Designing a minibinder against a DUF4198 domain-containing protein from Planktothrix

A site made of β-strands and flanking loops poses a twofold chemical problem: exposed backbone groups need hydrogen-bond partners to replace water, while aromatic and aliphatic side chains need a complementary nonpolar surface. Here a 63-residue minibinder was varied against such a site on a DUF4198 domain-containing protein from Planktothrix. All structures and binding outcomes came from prediction, not measurement.

Target sequence: MMFKKIKFLQSSAMVWTGFLSGFIWANYSLISVNAEMIFGSGEGNGSFGLLSDFDGQYFSGQQQIGYEFIIHETVEVDQIDWNGQYFPEGQPLKDKFSLRIFKMVERVPEITPKIEVKLREVRQTKTNIERFSHPVFNYVGSVIPFQLEAGRYLLSIVNNTQGLTDDWLWMTTDPKTQLQDADLKIFFRDGDGLVWKSGLTGKMSFTIFGKPTSNSN

Starting binder: MKIVLPDKGVEIDIKGDTIILKNLVTGKVLEFPKSSFKNVKSDKGFNMKEIKKIVKQFLDDLE

This is the structural model for those sequences.
């Protein structure tokens, strides 16, 4: 039985060097975990961000953002990365992210999520990007694995900043840094159970990692 | 819909038939009807050229 790894996008980070824990008794080689990119829009280096927060205090109110993506073959997803920023102070607070995937039907996102992504861990690191003299953060979200069939979907990433001083922006990707292969749109709504509004032009920053399911003979 | 241009220090809120601009440094707030927004002149504290471009894009998309 033949098993193949498939890369969908050109990423310079194809090789992930495993990091030795604080103890090196095993005299083992570095174990590289190859996180294969299934879909990626790029880093959060765009000129604007969109409020994506259940409890926006500084920007007042709730806004949920979703962005289209396409899966070309059945995959198992195990990690989702994204970029965001805090405003007005630019300092991370207590995050509580909700990641949900909606099926697109005739270019309209469904109201109820197909998948409510279960996050195991979210690791936050600063990127080398700043906007308004505040760092843009990368989030590495390891997830309880799930399958997606080939299709068109909407990924929604919404923080709950819990009425604290800062709100969270989901940062866009500058279209000049990545070729656009499809006509993918941004959608927004004011809360759960509401209809998604508009297909807006733009790119939200995220990457989905995982592996294709085995093609059976 | 709330859009933030961090490097310009401005929030744009397209809310029904109203466009609300907020200067994130000074806190200055301006409101305009959507129908009259294209006629808005320069204002101290807002880069109206870039703001109009972004607003036009999103209004066209919302149509």
């Amino acid at each position: 039985m033949m098993f193949k790894k498939i890369k969908f996008l050109q990423s310079s980070a194809m090789v992930w060097t495993g990091f030795l824990s604080g103890f090196i008794w095993a005299n083992y080689s570095l174990i590289s975990v190859n996180a294969e990119m299934i879909f990626g829009s790029g880093e959060g280096n765009g000129s604007f961000g969109l409020l994506s927060d259940f409890d926006g205090q500084y920007f007042s109110g709730q806004q949920q953002i979703g962005y289209e993506f396409i899966i070309h073959e059945t995959v198992e997803v195990d990690q989702i990365d994204w970029n965001g920023q805090y405003f007005p102070e630019g300092q991370p607070l207590k995050d509580k992210f909700s990641l949900r995937i909606f099926k697109m039907v005739e270019r309209v996102p469904e109201i109820t999520p197909k998948i409510e992504v279960k996050l195991r861990e979210v690791r936050q690191t600063k990127t080398n990007i700043e906007r308004f003299s505040h760092p843009v953060f990368n989030y590495v979200g390891s997830v309880i694995p799930f399958q997606l069939e080939a299709g068109r979907y909407l990924l929604s990433i919404v923080n709950n900043t819990q009425g604290l001083t800062d709100d969270w922006l989901w940062m866009t990707t500058d279209p000049k840094t990545q070729l656009q292969d499809a006509d993918l749109k941004i959608f927004f709504r004011d809360g759960d159970g509401l209809v998604w509004k508009s297909g807006l032009t733009g790119k939200m920053s995220f990457t989905i990692f995982g592996k294709p399911t085995s093609n059976s003979n | 819909m709330k859009i933030v241009l961090p490097d310009k220090g401005v929030e744009i809120d397209i809310k029904g038939d109203t466009i609300i601009l907020k200067n994130l440094v000074t806190g200055k707030v301006l409101e305009f009807p959507k129908s009259s927004f294209k006629n808005v002149k320069s204002d101290k504290g807002f880069n109206m050229k870039e703001i109009k471009k972004i607003v036009k894009q999103f209004l066209d998309d919302l149509e």

Initially, the binder's first strand paired through K2 and V4 with the backbone of target L51 and G49, while its second helix lay against target F48, F188, L200 and T201. Each round altered the parent sequence, meaning the best design up to that point.

Round 1. Under P6I, the predicted affinity of the binder moved upward. Proline, in the loop after the first strand, had touched only target R131. Isoleucine formed a backbone hydrogen bond with target S47 and also reached target F48, G49, Q85, F132, L169 and M171. Its backbone NH, which proline lacks, probably extended the strand pairing while its side chain covered more surface. P6I was carried forward.

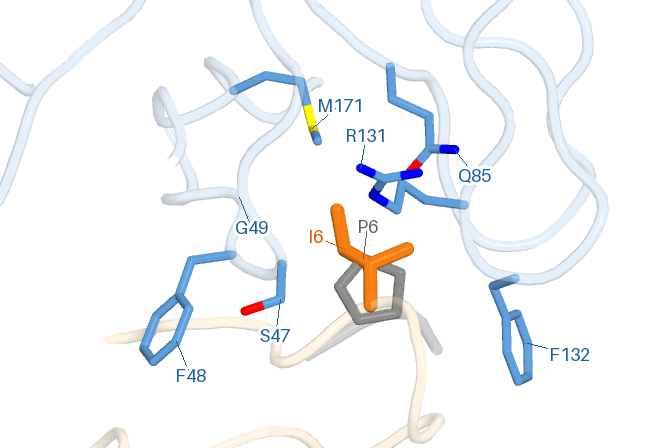
P6I, with the old side chain in gray, the new in orange, and target S47, F48, G49, Q85, R131, F132 and M171 in blue. Here and below, any dashes link polar atoms that lie close in one sampled model; the description keeps to bonds found in a majority of the models.

Round 2. It would seem that L24F left predicted affinity for the target much lower. The loop leucine had rested against target F59 and F87. The mutant could not be placed reliably on the target, so no contacts were available to explain the loss. The parent sequence was retained.

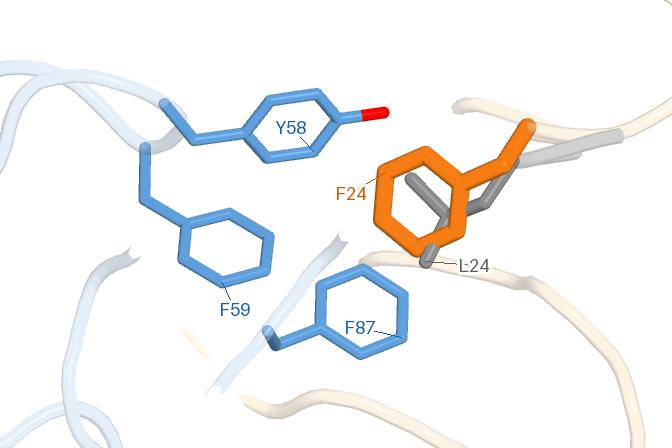
L24F beside target Y58, F59 and F87.

Round 3. The modelled interface after I3L/G9P/L59V was plausibly far less stable. Binder L3 kept the contacts with target F48 and L50, P9 in the second strand leaned more fully on target F132, and helical position 59 still had no lasting partner. Binder I6 lost its packing with target Q85, as did D7 with target R131. No single mutation could be blamed, and the set was dropped.

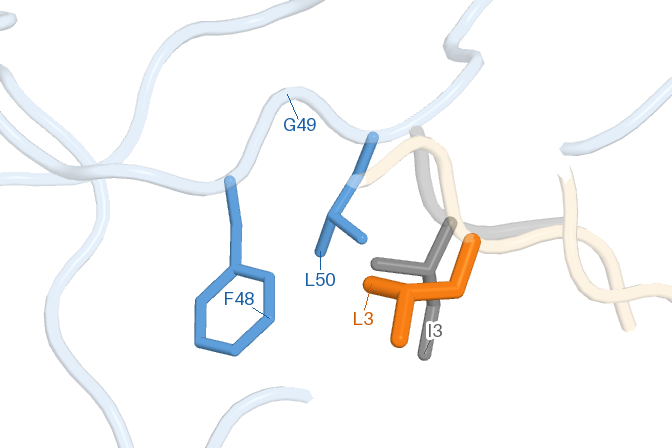
I3L beside target F48, G49 and L50.

Round 4. Under I3L/L24F, computed affinity moved downward. Binder position 3 kept its partners, and F24 added target Y58 to F59 and F87, but the backbone of binder Q57 lost a hydrogen bond to target T201. These small changes did not clearly explain the decline, and neither mutation was kept.

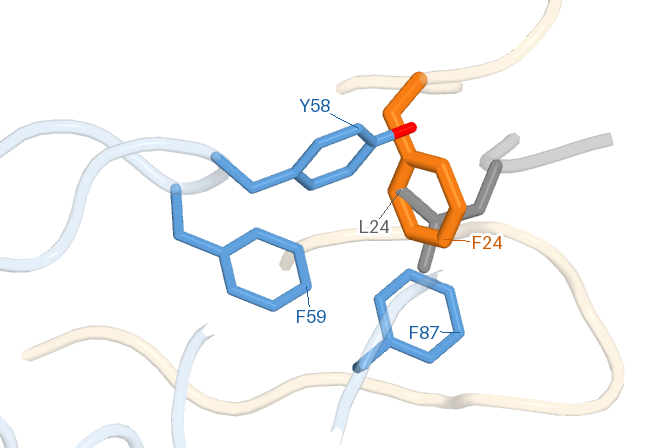
L24F with target Y58, F59 and F87.

Round 5. L5M/I6V/D7K appeared to leave predicted affinity lower. Methionine only grazed target F48, and valine, although it gained a backbone bond to target F132, no longer reached target G49, Q85, L169 or M171. Lysine replaced a salt bridge to target R131 with neighbouring positive charges. Both thinner packing and repulsion may have contributed, and the parent sequence stood.

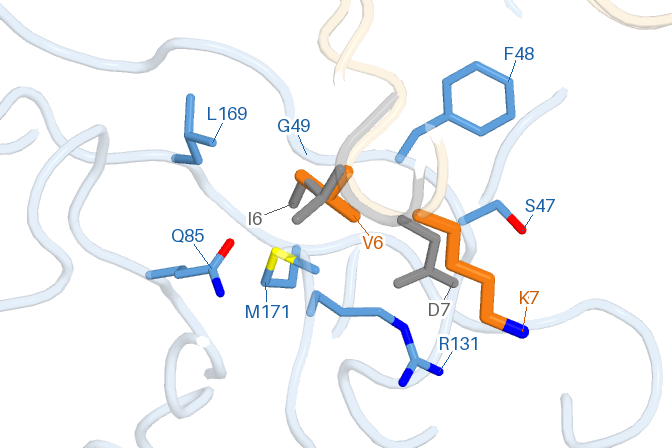
I6V and D7K among target S47, F48, G49, Q85, R131, L169 and M171.

Round 6. After M1H/I6N, the predicted interface was plausibly much less stable. Histidine kept target F188 but gave up target L50 and L200. Asparagine preserved the backbone bond to target S47 and hydrogen-bonded to target Q85, yet lost most of isoleucine's packing. Binder K2 also came unpaired from target L51. The polar replacements may together have loosened both ends of the strand, and they were discarded.

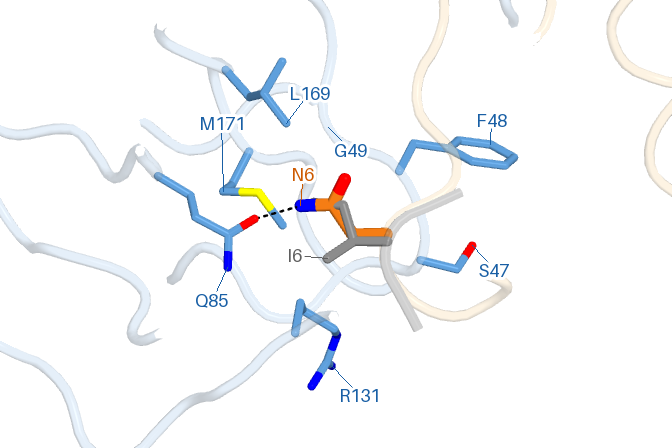
I6N among target S47, F48, G49, Q85, R131, L169 and M171.

Round 7. Under I6P/L24P, modelled affinity fell. Restoring proline at position 6 removed the backbone bond to target S47 and packing with target G49, Q85, L169 and M171, while binder P24 kept target F87 but lost F59. This agreed with round 1, although the two effects could not be separated. The parent sequence was unchanged.

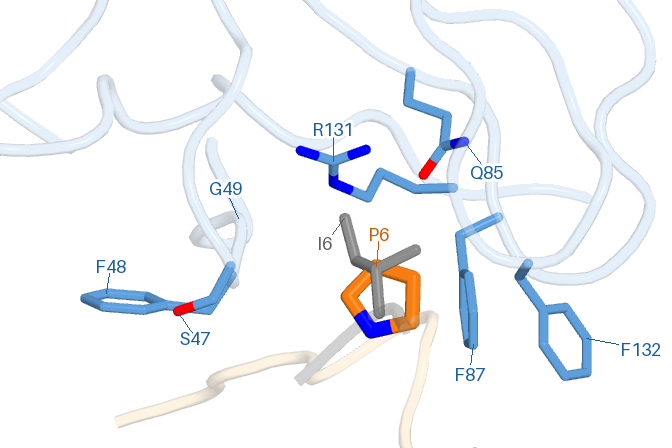
I6P among target S47, F48, G49, Q85, F87, R131 and F132.

Round 8. It would seem that D61A left computed affinity far lower. In this parent sequence the helical aspartate had no persistent target contact, whereas alanine touched target L200. Elsewhere, hydrogen bonds from binder K2 to target L51 and from binder Q57 to target T201 disappeared. The local contacts did not explain the drop, which suggested an indirect effect. D61 was retained.

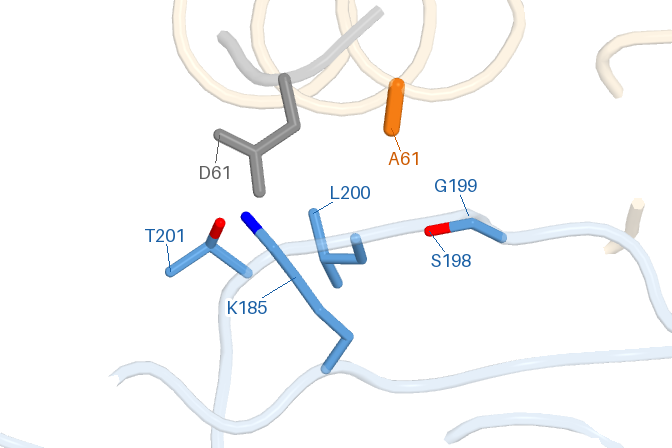
D61A near target K185, S198, G199, L200 and T201.

Round 9. The modelled interface after I3F/I6F was plausibly more stable. Binder F3 still lay against target F48 and L50. F6 kept the backbone bond to target S47 and most of the earlier packing, exchanging target L169 for F87. Binder E11 and K22 also gained hydrogen bonds to target Y58. Broader aromatic surfaces may have helped, but neither mutation was tested alone. Both entered the parent sequence.

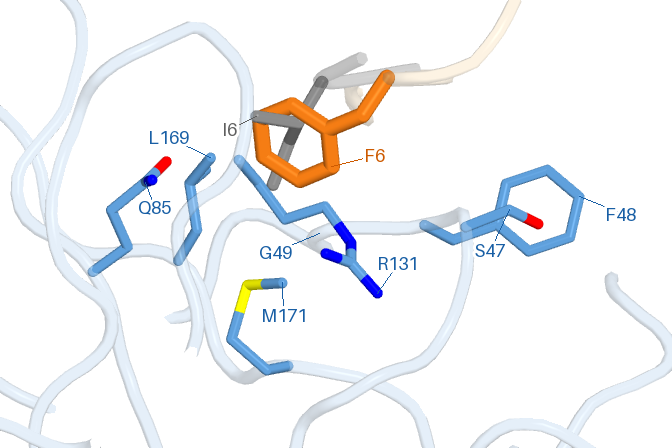
I6F among target S47, F48, G49, Q85, R131, L169 and M171.

Round 10. Under L24F, predicted affinity moved upward. Leucine had by now been resting on target F87 and F132, and phenylalanine added target H134. Binder F6 also reached H134 while leaving target F48 and G49, and binder D7 gained a backbone bond to target S47. The contrast with rounds 2 and 4 suggested that the ring's value depended on how its loop sat against the target. L24F was kept.

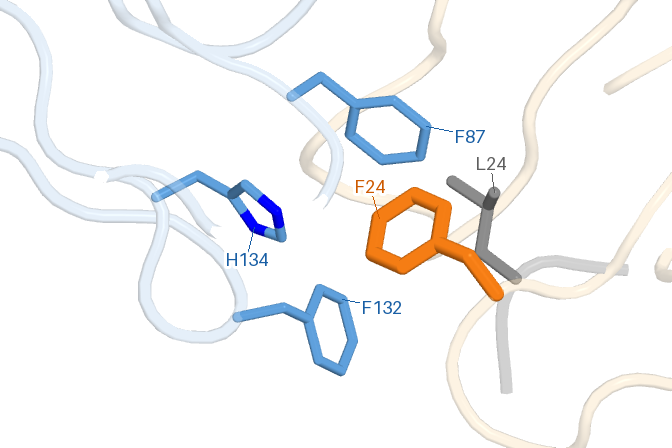
L24F beside target F87, F132 and H134.

Round 11. F3L/G9P/F58L seemed to leave predicted affinity higher. The binder shifted on the target, and L3 held target L50 but not F48. Where glycine had only brushed target F132, P9 lay against target Y58, F59 and F87, rings well suited to proline's nonpolar face. Binder position 58 moved from target F48 and L200 to F188 and G199, and binder F6 left target Q85 and F87. Since L3 and P9 had also appeared in the unfavorable round 3, the gain probably depended on the combination and its background. All three mutations were carried forward.

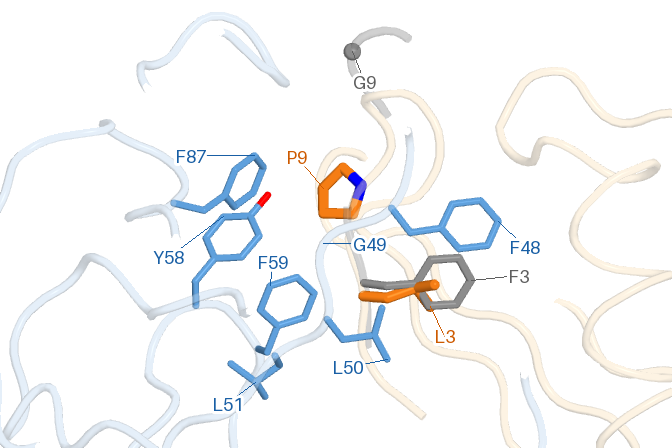
F3L and G9P with target F48, G49, L50, L51, Y58, F59 and F87.

Round 12. The computed interface after T18I was plausibly about as stable as before. Neither residue at this third-strand position made a lasting target contact, which probably explained the indifference. T18 was retained.

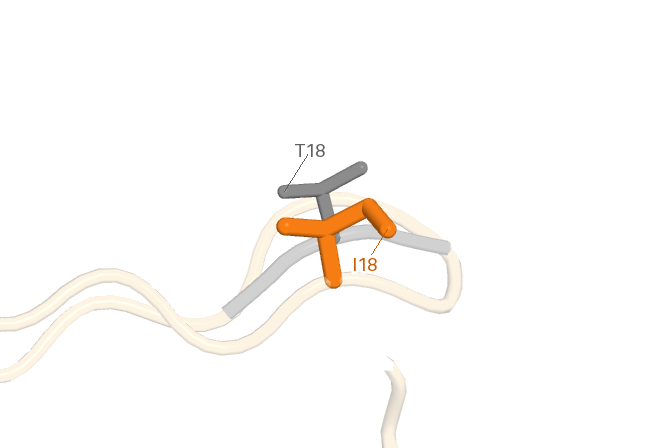
T18I, with no target residue near enough to be drawn.

Round 13. Under F6D, predicted affinity hardly moved. Since the shift, phenylalanine had engaged only target S47, through packing and a backbone bond. Aspartate merely skimmed target S47 and F132, and binder D7 lost its hydrogen bond to the latter's backbone. Position 6 apparently mattered less in the new arrangement. The parent sequence kept F6.

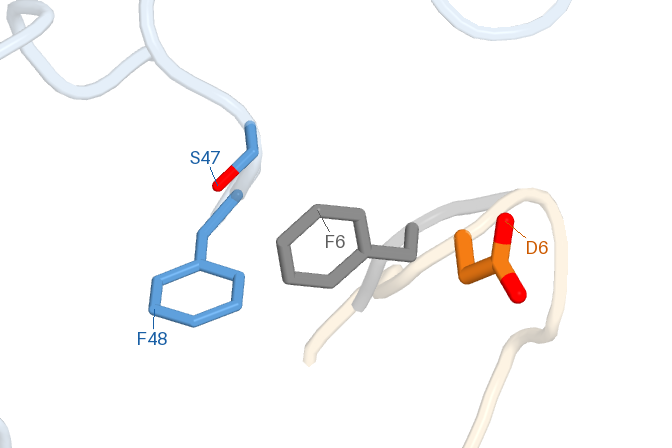
F6D beside target S47 and F48.

Round 14. It would seem that E50L left modelled affinity much lower. The helical glutamate had scarcely met target F48, and leucine found no steady partner, so direct contacts did not explain the loss. Further along the helix, binder Q57 and D61 lost hydrogen bonds to target T201 and S198, and binder L58 left target F188, possibly because the helix sat differently. The mutation was rejected.

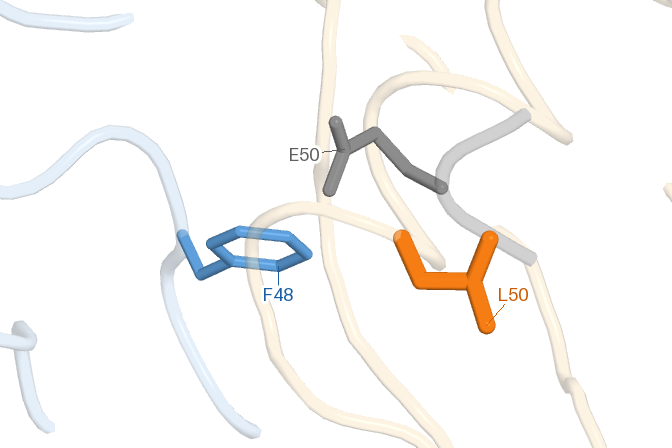
E50L near target F48.

Round 15. After D61A, the predicted interface was plausibly about as stable as before. Aspartate had been forming a salt bridge with target K185 and a hydrogen bond with target S198, whereas alanine only touched S198. These polar bonds may have offered little over hydration, but here, as in round 8, local contacts were a poor guide to the outcome. D61 stayed.

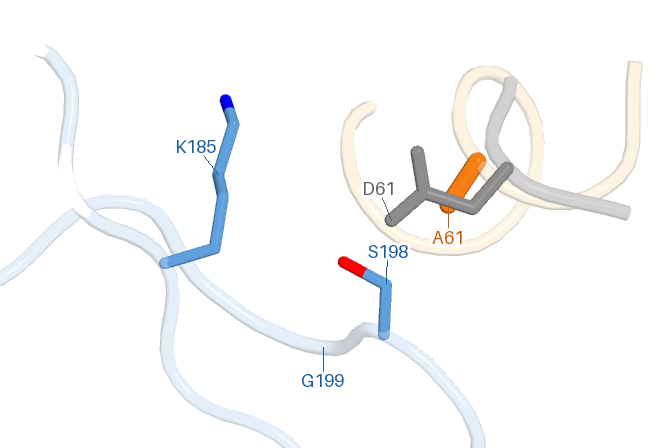
D61A near target K185, S198 and G199.

The best design was that of round 11, differing from the start by I3L/P6F/G9P/L24F/F58L. Its interface was confidently modelled, and its predicted binding was far better than that of the starting binder.

Final sequence: MKLVLFDKPVEIDIKGDTIILKNFVTGKVLEFPKSSFKNVKSDKGFNMKEIKKIVKQLLDDLE

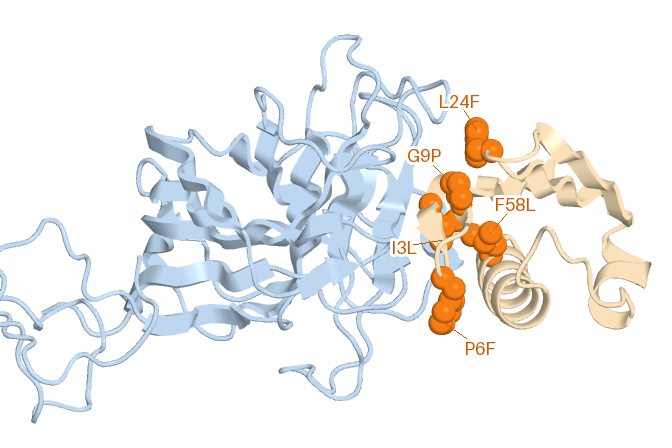
The final complex, with the target in pale blue, the binder in pale orange and the side chains that differ from the start as orange spheres.

Overall, the predictions favored a binder strand paired with the backbone of target L51, G49 and S47, with nonpolar side chains at binder positions 1, 3, 4 and 5 covering target F188, L50, L169 and F48. In the best design, binder P9 and aromatic F24 met the rings of target Y58 and F59, while nonpolar I54 and L58 and hydrogen-bonding Q57 held the helix against target F188 and G199 to T201. Position 6 favored a large hydrophobic residue before the binder shifted, but tolerated aspartate afterwards. The predictions disfavored E50L, as well as combinations that made positions 1 and 6 polar together or placed lysine at position 7 beside target R131. Preferences at binder positions 9, 24 and 61 appeared to depend on the rest of the sequence, and should not be assumed to transfer between designs.